Swaps in a minibinder against a clostridial hydrogenase

Target, hydrogenase from Clostridia: MKTEKIKIIGCGNPLASDDGVGAYIIGELKKLKLPRNVEAVEAGNNPLSLLDLIQNTKKVIIVDAVKGHGPPGKVYRLKPRELEKCEKSISLHRLEIKQILEMAKKLFPDRTPEEIIIIGVEAKDLTPFKMKLSEPVKKAVPQIIEAVLKEITS

Starting binder: PRLLSKEEREELREEFKRELEEKLKRKGLEHDPKARKNMEKVLDVFAEMMKHLDKENARQLMRILVKLA

Computed backbone of the complex, before any changes:
Amino acid sequence: MKTEKIKIIGCGNPLASDDGVGAYIIGELKKLKLPRNVEAVEAGNNPLSLLDLIQNTKKVIIVDAVKGHGPPGKVYRLKPRELEKCEKSISLHRLEIKQILEMAKKLFPDRTPEEIIIIGVEAKDLTPFKMKLSEPVKKAVPQIIEAVLKEITS
Amino acid sequence: PRLLSKEEREELREEFKRELEEKLKRKGLEHDPKARKNMEKVLDVFAEMMKHLDKENARQLMRILVKLA
């Protein structure tokens, strides 16, 4: 039973334009009837919360804005090791998602999920203090939701 | 926010060690070799991660690790 839990985790800063896409997707998913073993939560704009949130899960699906050198609004399905190919976040004084996931596996291997997938969306606008998604990211929302729901049933 | 000095990292490491030892005492594991080995592993990872963190984030990491340990 504990090994069946799936968490969908939205990362990023909801006050920084497209960096708020994770929070936006979590809000949309909560309007749906998710399976009983699936929980949707926000990690907020500091990914250290991931260390706690991923404990005792079978699978984790992270939704986050990325700079992956593709067109704005492109949806990616990434494993944690593929995050190296994306540009880092704008803050250099905090750990990145990849580092947090590696620390979790090193320190708590028996409680860390065996499967972690990142559903990334190519950001266009990261303007601070703007609570609006750019048009290409907004248009990608149905595709992001579809990608997330597909991971739940895999 | 700025990265921690070596002195600040040493102070936080000692603070973290005291908190972990207190947690082991409450669990009755103060002298359990496996628990103490795990505690040292957590301390070493924290010390390495602090090299990349400001004070606020280092303290947040410490609180999460105390909870999870």
């Amino acid at each position: 039973m504990k090994t069946e839990k799936i968490k969908i985790i939205g990362c990023g800063n909801p006050l920084a334009s497209d960096d708020g896409v994770g929070a936006y997707i979590i809000g949309e998913l909560k309007k749906l009837k998710l399976p009983r073993n699936v929980e949707a939560v926000e990690a907020g704009n500091n990914p250290l919360s991931l260390l706690d949130l991923i404990q005792n899960t079978k699978k984790v699906i992270i939704v986050d804005a990325v700079k992956g050198h593709g067109p704005p609004g492109k949806v990616y399905r990434l494993k944690p090791r593929e995050l190296e190919k994306c540009e880092k976040s704008i803050s250099l004084h905090r750990l990145e998602i990849k580092q947090i996931l590696e620390m979790a596996k090193k320190l708590f291997p028996d409680r860390t999920p065996e499967e972690i997938i990142i559903i990334g969306v190519e950001a266009k606008d990261l303007t601070p203090f703007k609570m609006k998604l750019s048009e290409p990211v907004k248009k990608a929302v149905p595709q992001i939701i579809e990608a997330v729901l597909k991971e739940i049933t895999s | 926010p700025r990265l921690l000095s070596k002195e600040e990292r040493e102070e936080l490491r000692e603070e973290f060690k005291r908190e972990l030892e207190e947690k082991l005492k409450r669990k009755g594991l103060e002298h359990d070799p496996k628990a103490r080995k795990n505690m040292e592993k957590v301390l070493d990872v924290f010390a390495e991660m602090m090299k990349h963190l400001d004070k606020e984030n280092a303290r947040q990491l410490m609180r999460i690790l105390v909870k999870l340990a």

Every structure and binding outcome here is predicted by computation, and none has been measured.

The first mutant is H52Q. In the starting binder, which serves as the parent sequence, His52 sits in helix 2 and only grazes target His93, Arg94 and Leu95. The predicted effect on affinity is beneficial. Gln52 rests against target Leu95 and hydrogen bonds to Gln99, so the flexible amide probably reaches a polar partner that the ring could not use. H52Q joins the parent sequence.

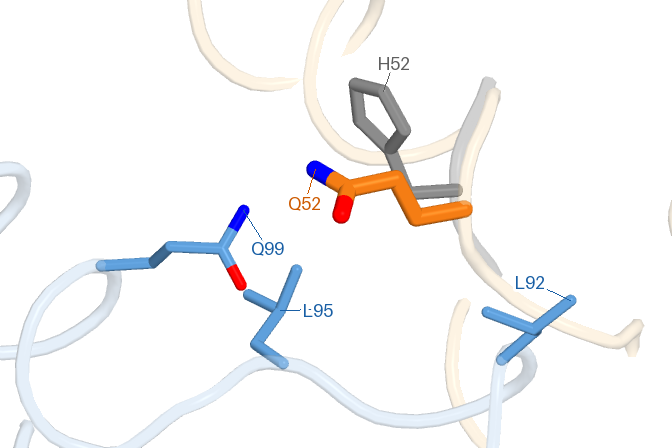
H52Q near target Leu92, Leu95 and Gln99, with the old side chain in gray, the new one in orange and target residues in blue. Each close-up shows one of several predicted models, with close polar atoms joined by dashes; the text follows the consensus of the predictions, so the two can differ.

D54M changes the binder loop between helices 2 and 3, where Asp54 lies against target His93. Placed in the parent sequence, the swap seems unfavorable to predicted binding. Met54 still meets His93, but binder Leu3 loses its contact there. A long, greasy side chain may be a poor trade for a short, polar one in this loop. Asp54 stays.

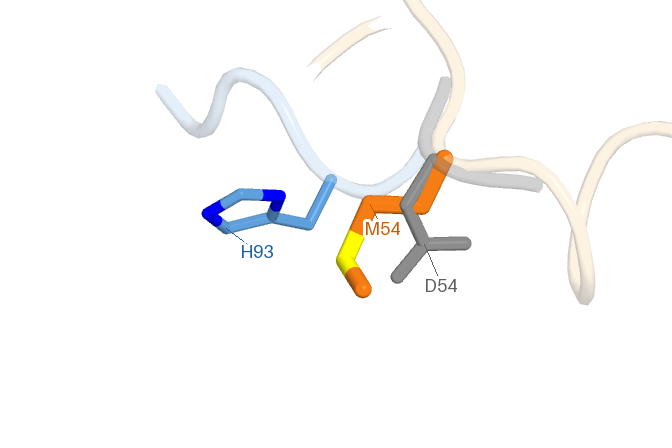
D54M beside target His93.

R2E reverses a charge in the binder's N-terminal loop, where Arg2 just brushes target His93. Against the parent sequence, the prediction comes back worse. Glu2 has no lasting contact with the target, binder Leu3 and Asp54 come away from His93, and binder Leu53 leaves target Arg94. The reversal may unsettle both binder loops at this end of the interface. The swap is dropped.

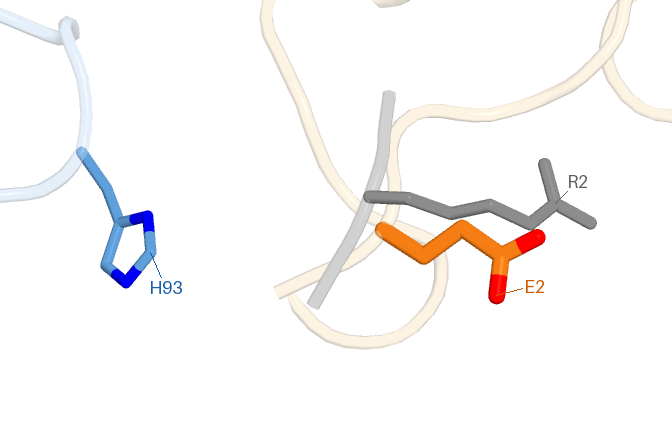
R2E with target His93.

M49A shortens a side chain in binder helix 2 that leans on target Leu95. All told, the M49A mutant is expected to bind more strongly than the parent sequence. Ala49 still touches Leu95, and no new contact explains the gain. Possibly a methyl group is all this space needs, letting the helix settle without having to accommodate a long, flexible chain. The parent sequence now carries H52Q+M49A.

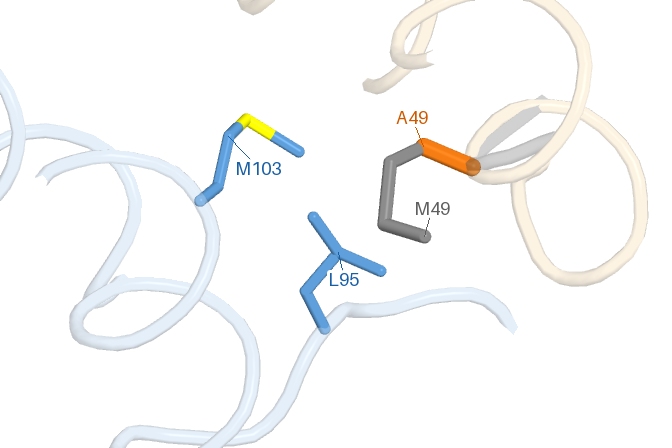
M49A next to target Leu95 and Met103.

L53E puts an acid in the binder loop where Leu53 contacts target Arg94 and Leu95. Its computed effect on affinity is detrimental. Glu53 keeps both partners and adds a hydrogen bond to the Leu95 backbone. However, binder Asp54 loses target His93, and binder Asn57 loses its hydrogen bond to the His93 backbone. The new bond apparently fails to repay the disturbance around it, and Leu53 is retained.

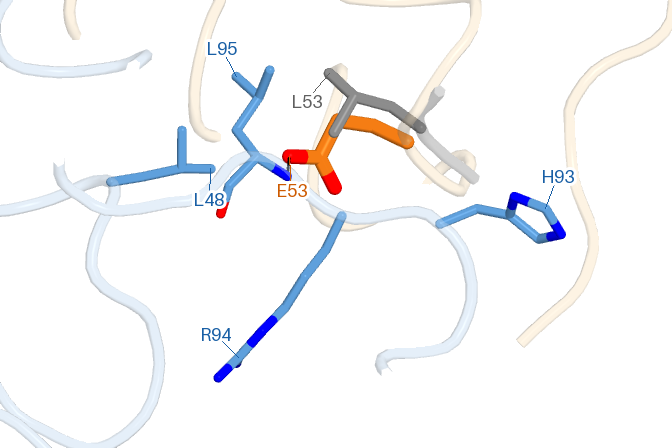
L53E among target Leu48, His93, Arg94 and Leu95.

P1A alters the binder's first residue, which makes only glancing contact with target His93. In the parent sequence, it appears inconsequential for modelled binding. Ala1 is just as marginal a neighbor of His93, suggesting that neither side chain contributes much at the tip of the chain. Pro1 remains.

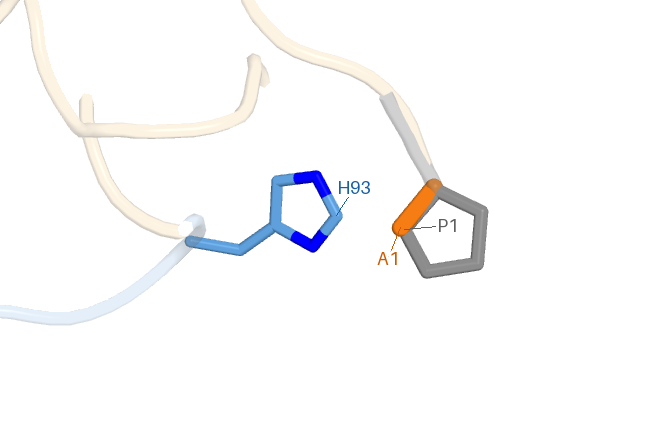
P1A near target His93.

L65P falls in binder helix 3, where Leu65 nestles against target Leu51 and Phe108. Compared with the parent sequence, the computed result is far worse. The mutant has no reliable predicted placement on the target, so its contacts cannot be read. Proline lacks the backbone NH that a helix needs for hydrogen bonding, and it probably distorts helix 3 while also removing the leucine's packing. The swap is discarded.

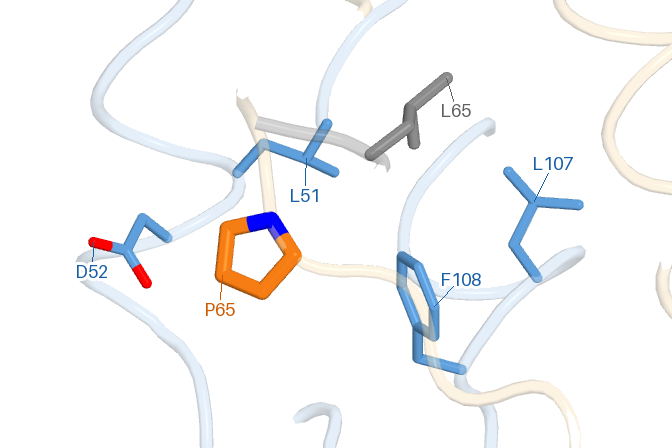
L65P laid onto the parent's pose, with target Leu51, Asp52, Leu107 and Phe108.

L61V sits one turn earlier in helix 3, where binder Leu61 touches target Leu48 and Met103. On balance, this mutant is predicted to bind far more weakly than the parent sequence. Val61 keeps Leu48 but no longer reaches Met103, and a new contact between binder Leu65 and target Leu107 does not compensate. Valine is shorter and branches next to the backbone, which likely costs both reach and helix stability. Leu61 stays.

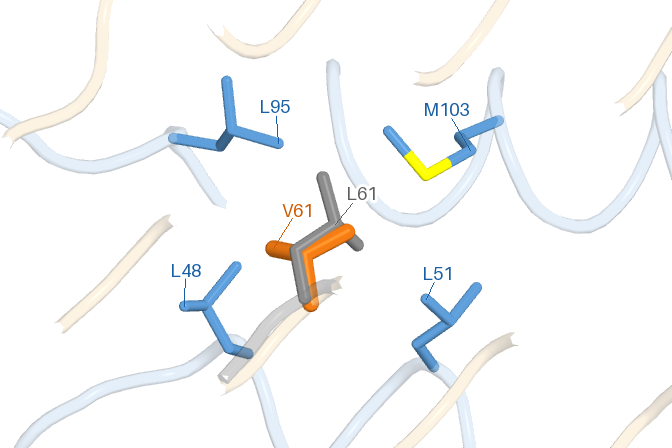
L61V with target Leu48, Leu51, Leu95 and Met103.

L61A trims the same leucine, the link between target Leu48 and Met103, to a methyl group. The expected effect on affinity is detrimental. Ala61 touches only Leu48, and binder Leu65 loses target Leu51, consistent with an underfilled hydrophobic patch. The penalty is milder than with valine, perhaps because alanine suits a helix better. The parent sequence is unchanged.

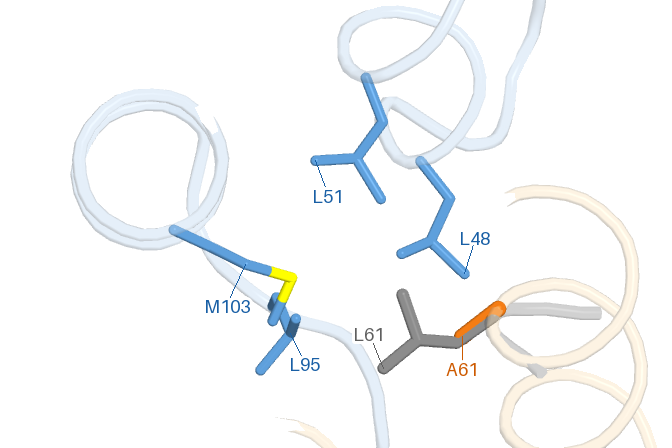
L61A facing target Leu48, Leu51, Leu95 and Met103.

L61M offers target Leu48 and Met103 an unbranched side chain of about leucine's size. Set into the parent sequence, it looks unfavorable to predicted binding. Met61 reaches both partners, yet binder Leu65 again parts from target Leu51. Hydrophobicity and reach seem insufficient here, and leucine's shape may help seat the next helical turn. The swap is not kept.

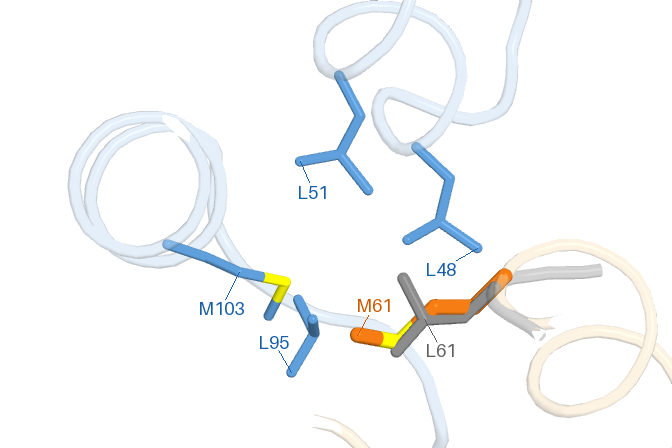
L61M alongside target Leu48, Leu51, Leu95 and Met103.

L65M makes the same exchange at binder Leu65, which contacts target Leu51 and Phe108. With the parent sequence as reference, the prediction is far worse. Met65 only skims target Leu51 and Leu107, and the Phe108 contact is gone. Since methionine is comfortable in helices, the loss points to the fit of the leucine side chain itself. Leu65 is retained.

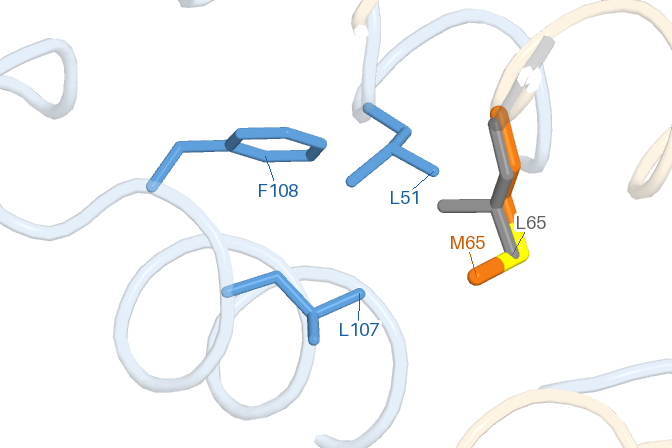
L65M near target Leu51, Leu107 and Phe108.

L68K adds a positive charge near the end of helix 3. Binder Leu68 lies against target Leu51, Gln55 and Phe108, and its backbone hydrogen bonds to target Arg111. Overall, the mutant is modelled to bind far more weakly than the parent sequence. Lys68 keeps Gln55, Phe108 and the backbone bond, but gives up Leu51 and forms a salt bridge with target Asp52, while binder Lys67 loses its own bridge to that acid. The swap thus seems to sacrifice hydrophobic packing merely to move an existing charge pair. It is dropped.

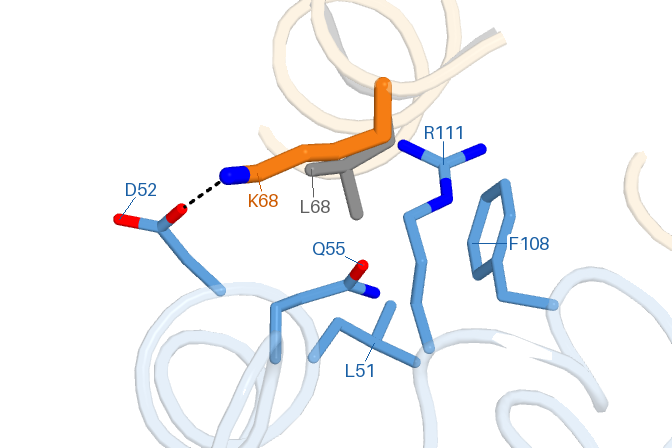
L68K among target Leu51, Asp52, Gln55, Phe108 and Arg111.

L61K places lysine where binder Leu61 meets target Leu48 and Met103. The predicted effect on affinity is severely detrimental. No trustworthy bound arrangement emerges, so there are no new contacts to interpret. The likely cause is the cost of burying a charge among nonpolar side chains. The parent sequence keeps Leu61.

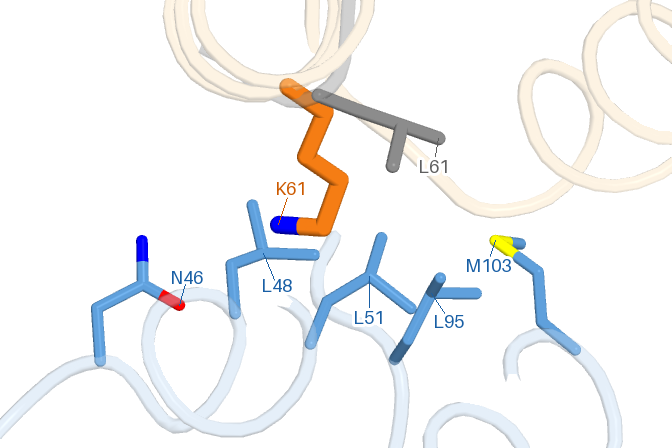
L61K superimposed on the parent's pose, with target Asn46, Leu48, Leu51, Leu95 and Met103.

N38H is in binder helix 2, where Asn38 makes no consistent contact with the target. Introduced into the parent sequence, it seems favorable to computed binding. His38 hydrogen bonds to the backbone of target Leu107 and lies against Phe108, and binder Val42 now touches Leu107 too. The ring offers both a polar nitrogen and a flat face, which plausibly extends the interface along this edge. The parent sequence becomes H52Q+M49A+N38H.

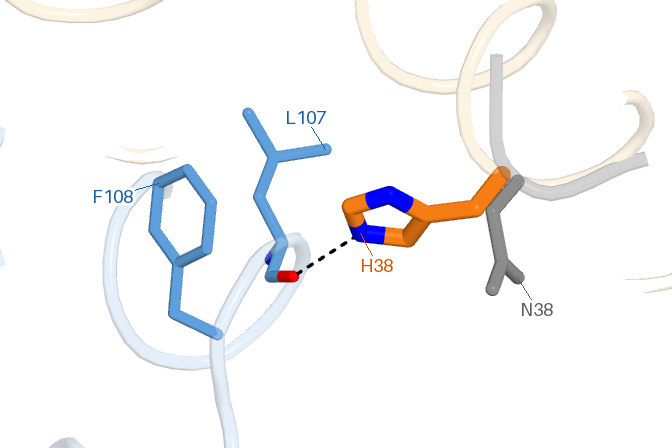
N38H beside target Leu107 and Phe108.

Q60R changes binder Gln60 in helix 3, which hydrogen bonds to target Asn46 and rests on Leu48. Mutant and parent sequence come out about equivalent in the prediction. Arg60 keeps the Leu48 contact but not the hydrogen bond. That bond may be worth little, or the longer side chain may offset its loss. Gln60 stays.

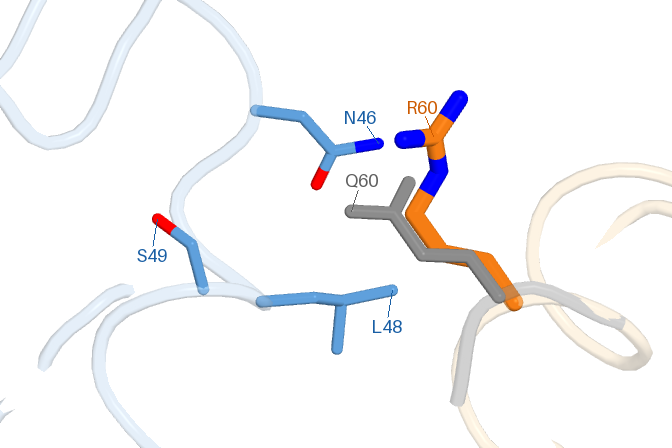
Q60R with target Asn46, Leu48 and Ser49.

V42L enlarges binder Val42, a helix 2 residue in contact with target Leu107. Taken together, the predictions have this mutant binding much like the parent sequence. Leu42 touches target Phe108 as well as Leu107. The extra contact brings no clear benefit, perhaps because binder His38, Leu65 and Leu68 already cover that ring. The swap is not carried forward.

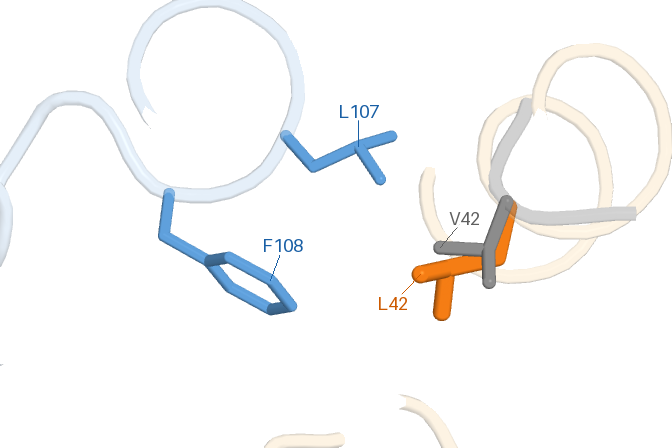
V42L next to target Leu107 and Phe108.

K41L removes a charge from helix 2, where binder Lys41 hydrogen bonds to the backbone of target Lys106 and lies along Lys106 and Leu107. No appreciable effect on affinity is expected. Leu41 retains only Leu107. The Lys106 interactions may add little net stability, as is common for polar contacts that compete with water. Lys41 remains.

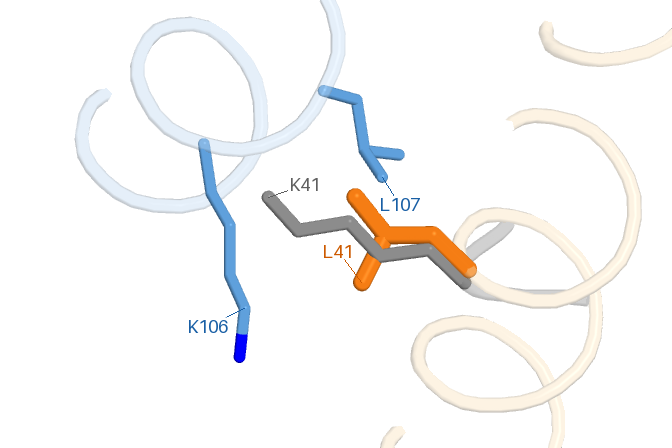
K41L near target Lys106 and Leu107.

The best design overall is H52Q+M49A+N38H, which is predicted to bind far better than the starting binder and has a confidently modelled interface.

Final binder: PRLLSKEEREELREEFKRELEEKLKRKGLEHDPKARKHMEKVLDVFAEAMKQLDKENARQLMRILVKLA

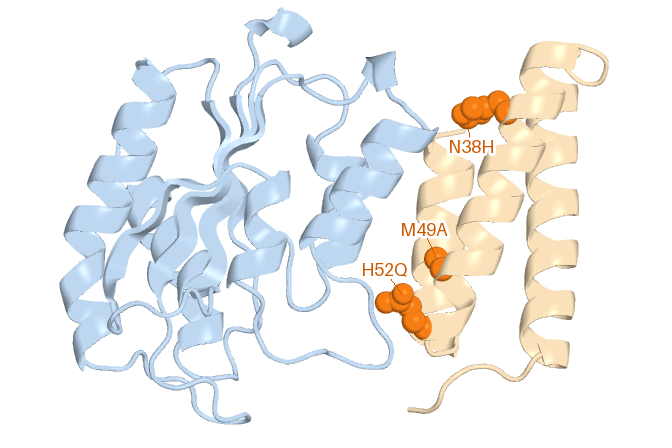
The whole final complex, with the target in pale blue, the binder in pale orange and the side chains from H52Q+M49A+N38H as orange spheres.

For this target, the predictions favor above all a row of leucines on binder helix 3. Leu61 spans target Leu48 and Met103, while Leu65 and Leu68 cover target Leu51 and Phe108. Shape appears to matter along with hydrophobicity, since even methionine falls short at positions 61 and 65. Binder Ile64 and Val45 add nonpolar contacts, Lys67 pairs with target Asp52, and Asn57 hydrogen bonds to target Asn46 and the His93 backbone, though no swap tests these binder positions.

The predicted gains lie on helix 2. Position 49 favors a small alanine over methionine against target Leu95. Positions 38 and 52 favor side chains that can both pack and hydrogen bond: histidine at 38 for target Leu107 and Phe108, and glutamine at 52 for target Leu95 and Gln99. In the final model, Gln52 also bonds to the backbones of target His93 and Arg94. Binder positions 1, 41, 42 and 60 each tolerate the swap tried, without gain.

The predictions argue against shortening binder Leu61, putting lysine at 61 or 68, or interrupting helix 3 with proline. They also favor keeping binder Arg2, Leu53 and Asp54 near the target loop from His93 to Leu95. A new hydrogen bond or salt bridge is best judged together with whatever its neighbors lose.